# Fitting a minibinder to a GGDEF domain-containing protein

The starting design is a 78-residue minibinder that lays its second helix across a largely hydrophobic patch and pairs its first strand with a strand of the target. That target is a GGDEF domain-containing protein from Pectobacterium aroidearum, possibly represented here by a single domain.

Target sequence: MAIIDIDLFKNINDQYGHLAGDAVLKELAVLMRMSLRQEDLVARLGGEEFIILLKDISYQTAMMTIERIRKAIEQHTLEYDRQTLHFTISAGIAAYRSDLASVEDWIQLADANLYAAKRQGRNCVK

Starting binder: SFLEAALKILEERSKEIRELLRLIEENAGDKEKAEEYRKKLKVVTVKTALFIFKVKDVYPNQRVDIDEGIINIEYLPQ

This is the structural model for those sequences.
């Protein structure tokens, strides 16, 4: 799984207004789906946080997929109300392993990697 | 039928996720409680997604998304 968070989303809302933040959320959803297969699942948890489940792929392929999404977002210019907006994401990835005791442990590993991505400067996948 | 049972399970999961979102908002002033509910939300969401993969193994011609507890299904065979 990958847990994704929009970098500095509060700042976007504060600087450009809540409707601009909503436009960023919609554009993020579009960009993610362009890079994902039909069988992949996207879940918006609330606010600016998303989970992606990638079925039947290796950790390395999952990393490449999420990195492709991150790069597409980094290079994307969002036009909203005659304004240009730029935003980035941070992501934490955890492959399912049989030695994980629970879904809780799987989520905790992905969350830890997301936290590391944020601490290491944001706009990266861990 | 399997499909009917699956849709009932997904409806129950949707209600559970939406209740957790409500509890998080209601407990915004209690960071420990809000974080406890947020952890549960992630667990229920991931378990729901894993169940959806099992449903898609039987009915592969649909796209499914979860948006704040709303489970969007573009097509399920009947």
């Amino acid at each position: 799984m990958a847990i994704i968070d929009i970098d500095l989303f509060k700042n976007i809302n504060d600087q450009y207004g809540h409707l601009a933040g909503d436009a960023v959320l919609k554009e993020l959803a579009v960009l993610m789906r362009m890079s994902l297969r039909q069988e992949d699942l996207v879940a918006r948890l609330g606010g600016e946080e998303f989970i992606i489940l990638l079925k039947d792929i290796s950790y390395q392929t999952a990393m490449m997929t999420i990195e492709r999404i991150r790069k597409a977002i980094e290079q994307h210019t969002l036009e909203y109300d005659r304004q240009t907006l730029h935003f980035t994401i941070s992501a934490g990835i955890a492959a399912y392993r049989s030695d994980l005791a629970s879904v809780e442990d799987w989520i905790q590993l992905a969350d830890a990697n997301l936290y590391a991505a944020k601490r290491q400067g944001r706009n990266c996948v861990k | 039928s399997f499909l009917e049972a699956a849709l009932k399970i997904l409806e129950e999961r949707s209600k559970e996720i939406r209740e957790l979102l409500r509890l998080i908002e209601e407990n915004a002033g209690d960071k420990e409680k809000a974080e406890e509910y947020r952890k549960k939300l992630k667990v229920v969401t991931v378990k729901t997604a894993l169940f959806i993969f099992k449903v898609k193994d039987v009915y592969p011609n649909q796209r499914v998304d979860i948006d704040e507890g709303i489970i969007n299904i573009e097509y399920l065979p009947q």

The binder's V46, A49, L50 and F53 line the helical contact, with K42 and D57 forming salt bridges on either side. Binder I66 and E68 make backbone hydrogen bonds to the target strand carrying V42 and R44.

All structures are models, and the effects on binding are computed estimates that no experiment has tested. Each variant is compared with its parent, the best design up to that point. Mutations always refer to the binder.

## 1. E68→D

E68, in a loop, lies against target R44 and G46 and shares a backbone hydrogen bond with R44. Shortening it is predicted to impair binding. D68 forms a salt bridge with R44 but gives up the earlier contacts, and binder I66 loses its backbone bond to target V42. The charge pair apparently cannot compensate for looser strand pairing.

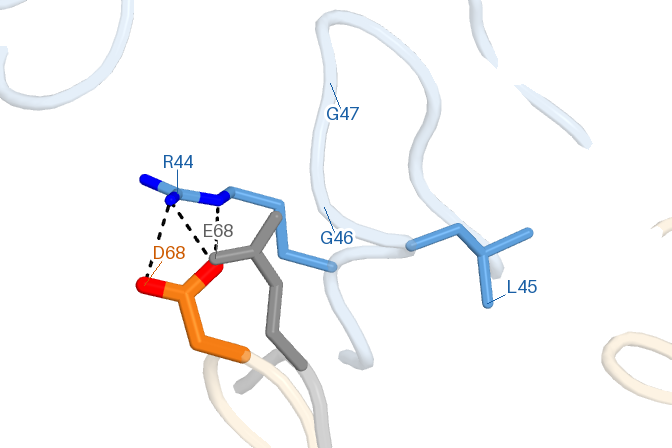
E68→D near target R44 and G46; in close-ups, old side chains are gray, new ones orange and target residues blue. Dashes in these pictures mark polar contacts in a single prediction; the description keeps to bonds found in a majority of the models.

## 2. A49→M, Q62→M, D67→E

Helical A49 touches target L41 and L53. On the strand, Q62 grazes target Q38 and D67 pairs with target R44. Together, the mutations are predicted to improve binding, and this variant becomes the parent.

M49 reaches further, adding target V42, A43 and I51, while binder V46 and L50 gain hydrophobic contacts. M62 has no lasting partner, and E67 keeps the salt bridge while resting against R44. Fuller packing around M49 is a plausible cause, though the mutations are not separated here.

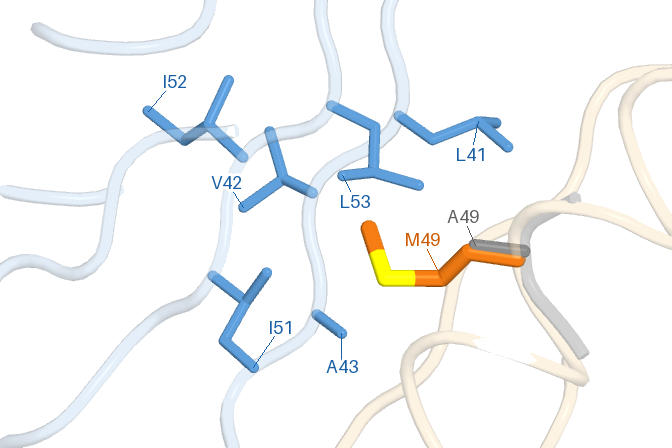
A49→M among target L41, V42, A43, I51 and L53.

## 3. V46→Y, D57→E, R63→I

V46 nestles among target M1, I51, V103, W106 and I107. D57 pairs with target K55, and R63 sits near the like-charged target R33. This combination is predicted to impair binding severely.

Y46 meets target M1, L53 and V103 but loses I51, W106 and I107, and binder L50 also leaves W106. E57 retains its salt bridge, while I63 only brushes target Q38. A ring too large for the valine site is the leading suspect, without being isolated.

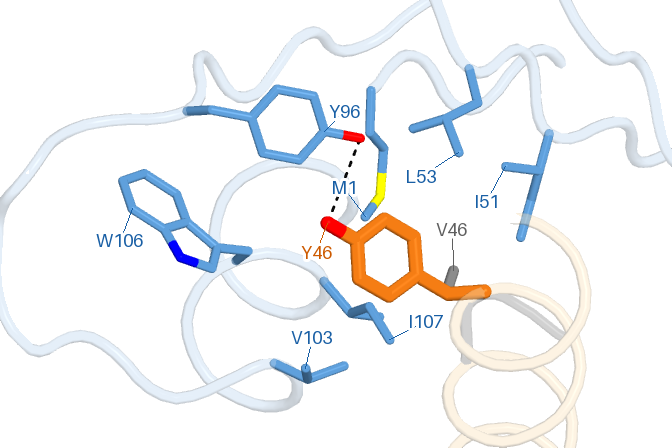
V46→Y beside target M1, I51, L53, V103, W106 and I107.

## 4. K42→D, M49→A, E68→R

K42 forms salt bridges with target E49 and D111 and lies along L45 and I107. M49 fills the hydrophobic patch, and E68 now also pairs electrostatically with target R44. A large loss of binding is predicted.

D42 and R68 face like charges, target E49 and R44 respectively, and A49 reaches only target L41 and L53. Binder R38 picks up a salt bridge to target E49, evidently too little to compensate. Any of the mutations could contribute.

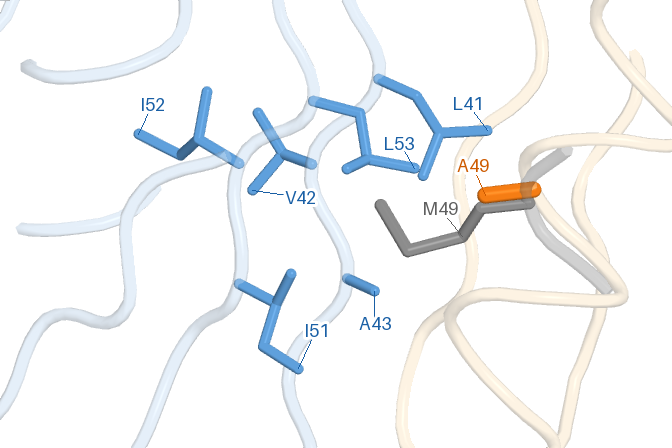
M49→A with target L41, V42, A43, I51 and L53.

## 5. M49→Y

The parent's M49 spans target L41, V42, A43, I51 and L53. Tyrosine here is predicted to impair binding greatly. It adds a hydrogen bond to the target V42 backbone but misses I51, and binder L50, D65 and I66 each lose a contact. A rigid ring probably cannot settle where flexible methionine does.

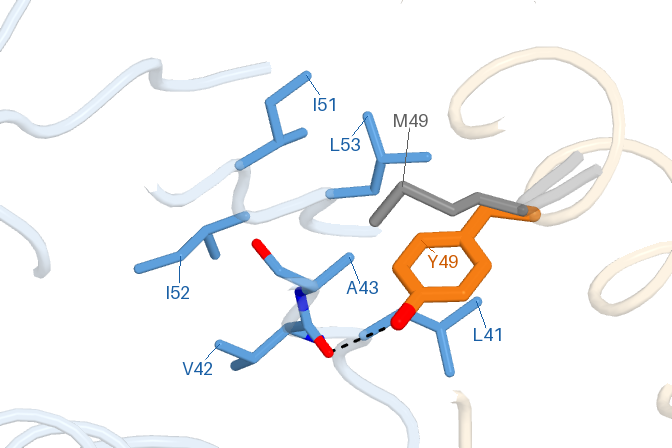
M49→Y near target V42, I51 and L53.

## 6. F53→K

F53, further along the helix, rests on target L41, L53 and K55. Predicted binding is essentially unchanged by lysine, so the parent stays. K53 touches only target K55, and binder L50 loses target W106. These contacts seem dispensable here, although the model does not show why.

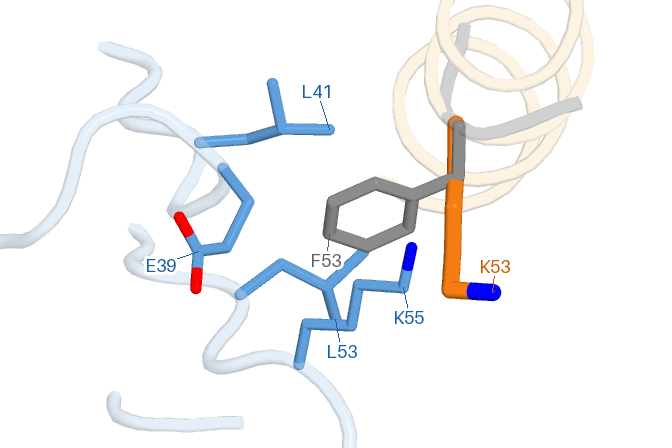
F53→K beside target L41, L53 and K55.

## 7. E67→D

E67 lies against target R44 and forms a salt bridge with it. Restoring the original aspartate is predicted to improve binding, and the change is carried forward. D67 keeps the bridge without the extra packing, while binder D65 loses its bridge to target R33. The contacts do not explain the gain, but it suggests that variant 2 advanced despite its glutamate.

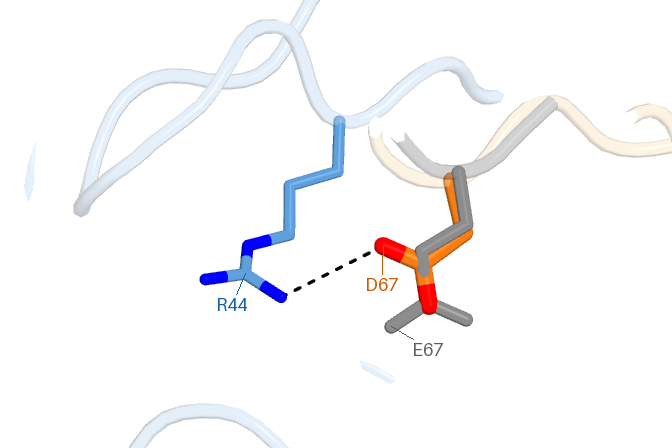
E67→D next to target R44.

## 8. P60→M

P60, in the loop before the strand, hydrogen-bonds to target Q38 through its backbone. Methionine leaves predicted binding about the same and is not kept. The bond survives, as suits an interaction that needs no particular side chain, though binder R63 slips off target R33.

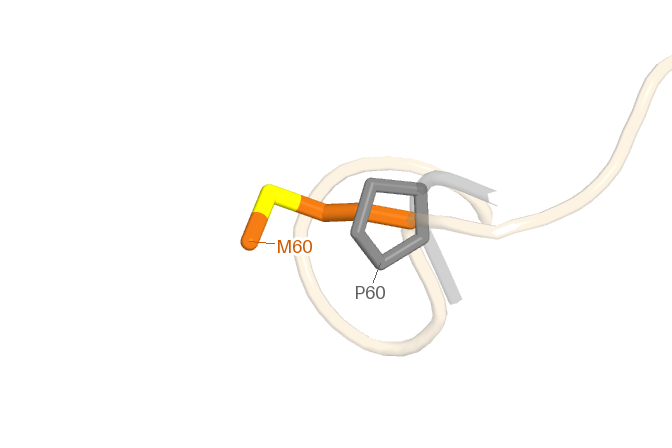
P60→M, with no target residue close enough to be drawn.

## 9. L21→F

L21, on the first helix, only skims target L45. The larger residue is predicted to impair binding. F21 presses against target L45 and G46, but binder I66 loses its backbone bond to target V42. Added bulk may be nudging the paired strands apart.

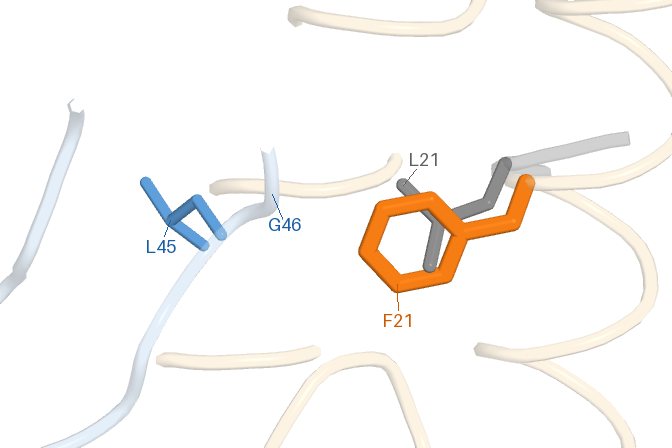
L21→F beside target L45 and G46.

## 10. D65→E

D65, on the strand, makes only glancing contact with target V42. Lengthening it has no clear effect on predicted binding, and the parent stands. E65 reaches target R33 for a salt bridge as binder R63 loses contact with that residue. An exposed charge pair may be worth little here.

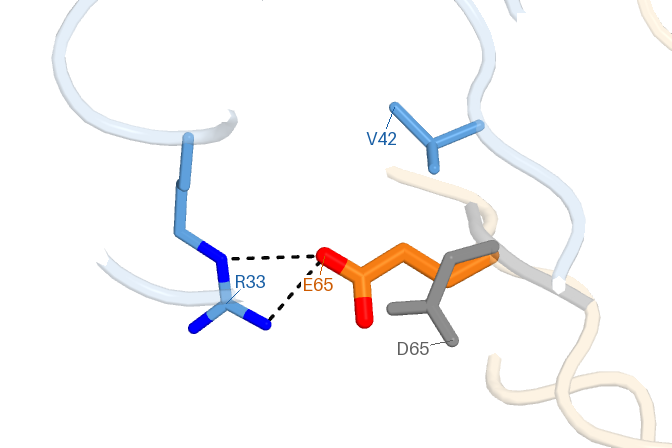
D65→E with target R33 and V42.

## 11. P60→Y, D65→E, I66→L

P60 bonds to target Q38, and D65 grazes target V42. I66 covers target A43 and makes backbone bonds to V42 and R44. The three mutations together are predicted to impair binding. Y60 and L66 preserve their predecessors' contacts, and E65 again pairs with target R33. Since D65→E alone was neutral, suspicion falls on the other two.

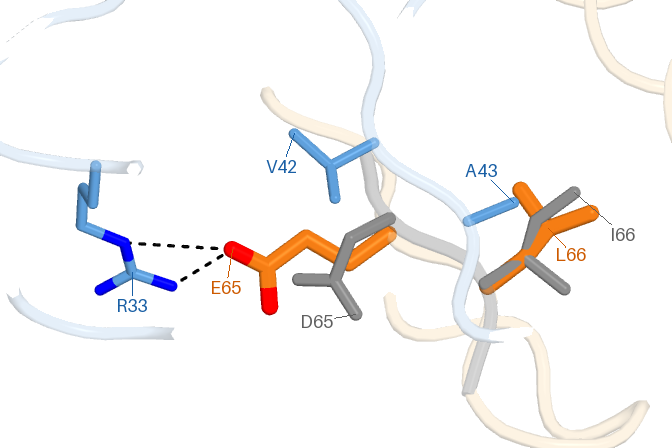
I66→L and D65→E near target R33, V42 and A43.

## 12. M49→V

M49 extends from the helix to target V42, A43 and I51, as well as L41 and L53. With valine, predicted binding is sharply impaired. V49 retains only L41 and L53, just as alanine did, and binder K56 and P60 also lose contacts. Hydrophobicity seems insufficient without reach.

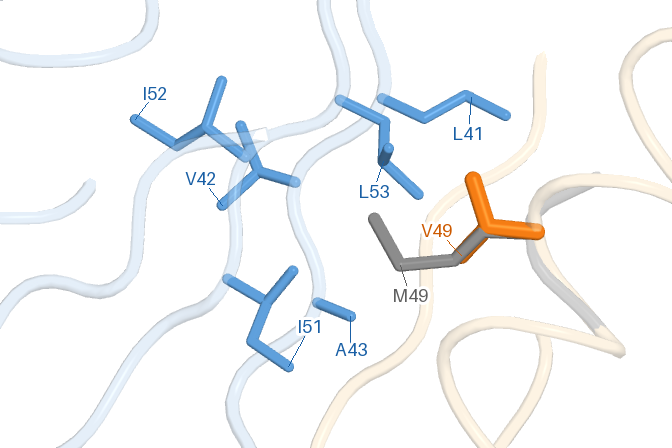
M49→V among target L41, V42, A43, I51 and L53.

## 13. K47→N, D57→E, M62→F

K47 leans on target V103, D57 pairs with target K55, and M62 brushes target Q38. The prediction is for little change in binding, and none of these mutations is retained. N47 hardly reaches V103, E57 keeps the salt bridge, and F62 finds no steady partner. These positions appear tolerant, unless opposing effects cancel.

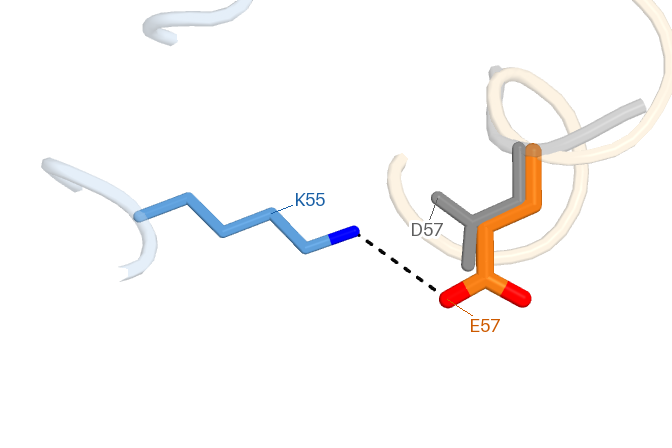
D57→E beside target K55.

## 14. E68→Q

E68 contacts target R44 and G46, holding R44 by both a backbone bond and a salt bridge. Removing its charge is predicted to make no real difference, so glutamate stays. Q68 loses only the salt bridge. Set beside variant 1, this suggests that side-chain length and backbone pairing matter more than charge.

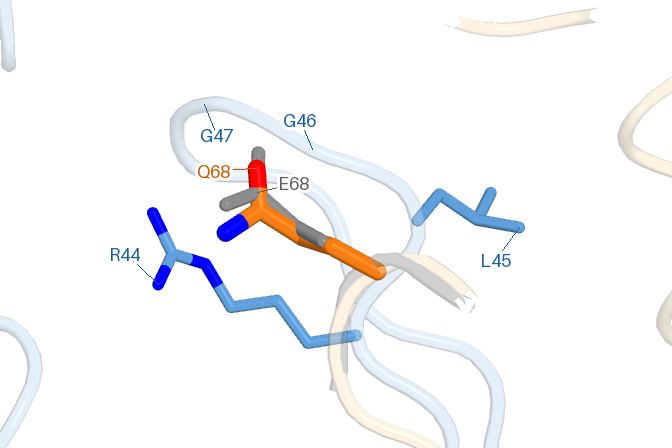
E68→Q near target R44 and G46.

## 15. K56→M

K56, late in the second helix, lies against target E39 and L41. Methionine is predicted to improve binding, giving a new parent. M56 keeps only the E39 contact, while binder M62 gains a backbone hydrogen bond to target Q38. An uncharged side chain may let this edge settle better, though the contacts offer only a hint.

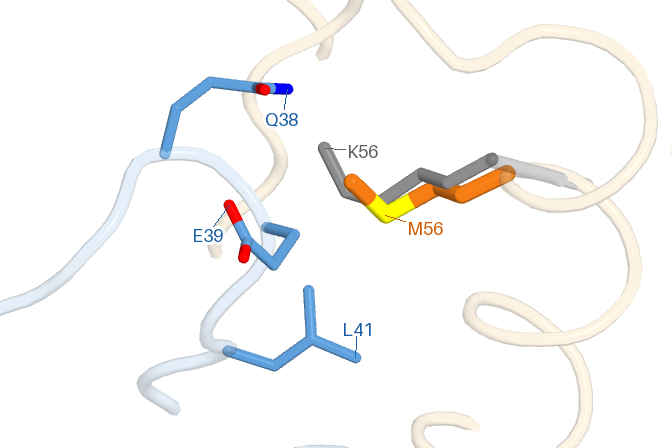
K56→M with target Q38, E39 and L41.

## 16. I66→L

I66 sits over target A43, its backbone bonded to V42 and R44. Leucine alone is predicted to impair binding. Those contacts persist and binder M56 reaches target L41, but binder M62 loses its bond to target Q38. Beta-branched isoleucine probably suits the strand better, which would also fit variant 11.

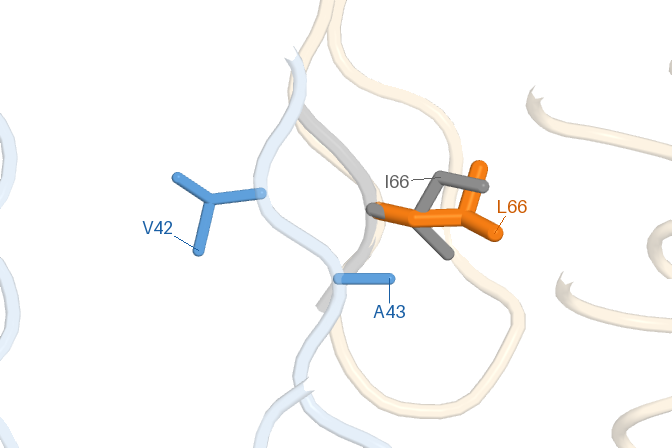
I66→L beside target V42 and A43.

## The resulting design

The best design is variant 15, which differs from the start by A49→M, K56→M and Q62→M. It is predicted to bind far better than the starting design, with a confidently modeled interface.

Final binder: SFLEAALKILEERSKEIRELLRLIEENAGDKEKAEEYRKKLKVVTVKTMLFIFKVMDVYPNMRVDIDEGIINIEYLPQ

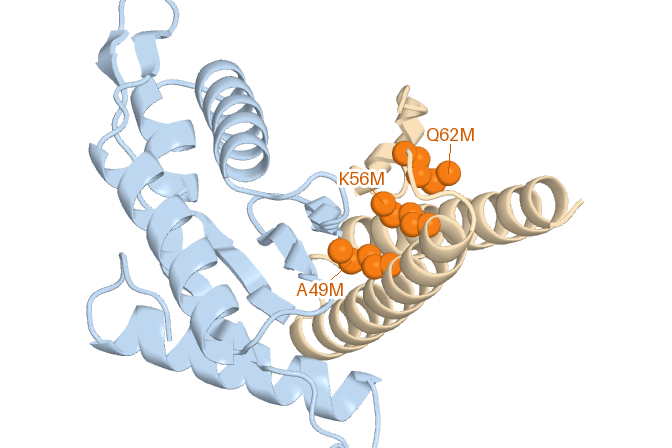
The final complex, with the target pale blue, the binder pale orange and side chains that differ from the start as orange spheres.

## What the predictions favor

The clearest preference is at binder position 49, where long, flexible methionine reaches target V42, A43 and I51; both valine and tyrosine fare much worse. Compact V46 beside target W106 and I107, and positive K42 facing target E49 and D111, also appear worth keeping, although both were altered only in combinations.

Along the target's V42 to R44 strand, the models favor intact backbone pairing, with binder isoleucine at 66, aspartate at 67 and glutamate or glutamine at 68. Methionine is preferred over lysine at binder position 56, while 53, 60 and 65 tolerate some change. The predictions argue against extra bulk at binder position 21, against charges that match nearby target charges, and against trading backbone hydrogen bonds for a new side-chain contact.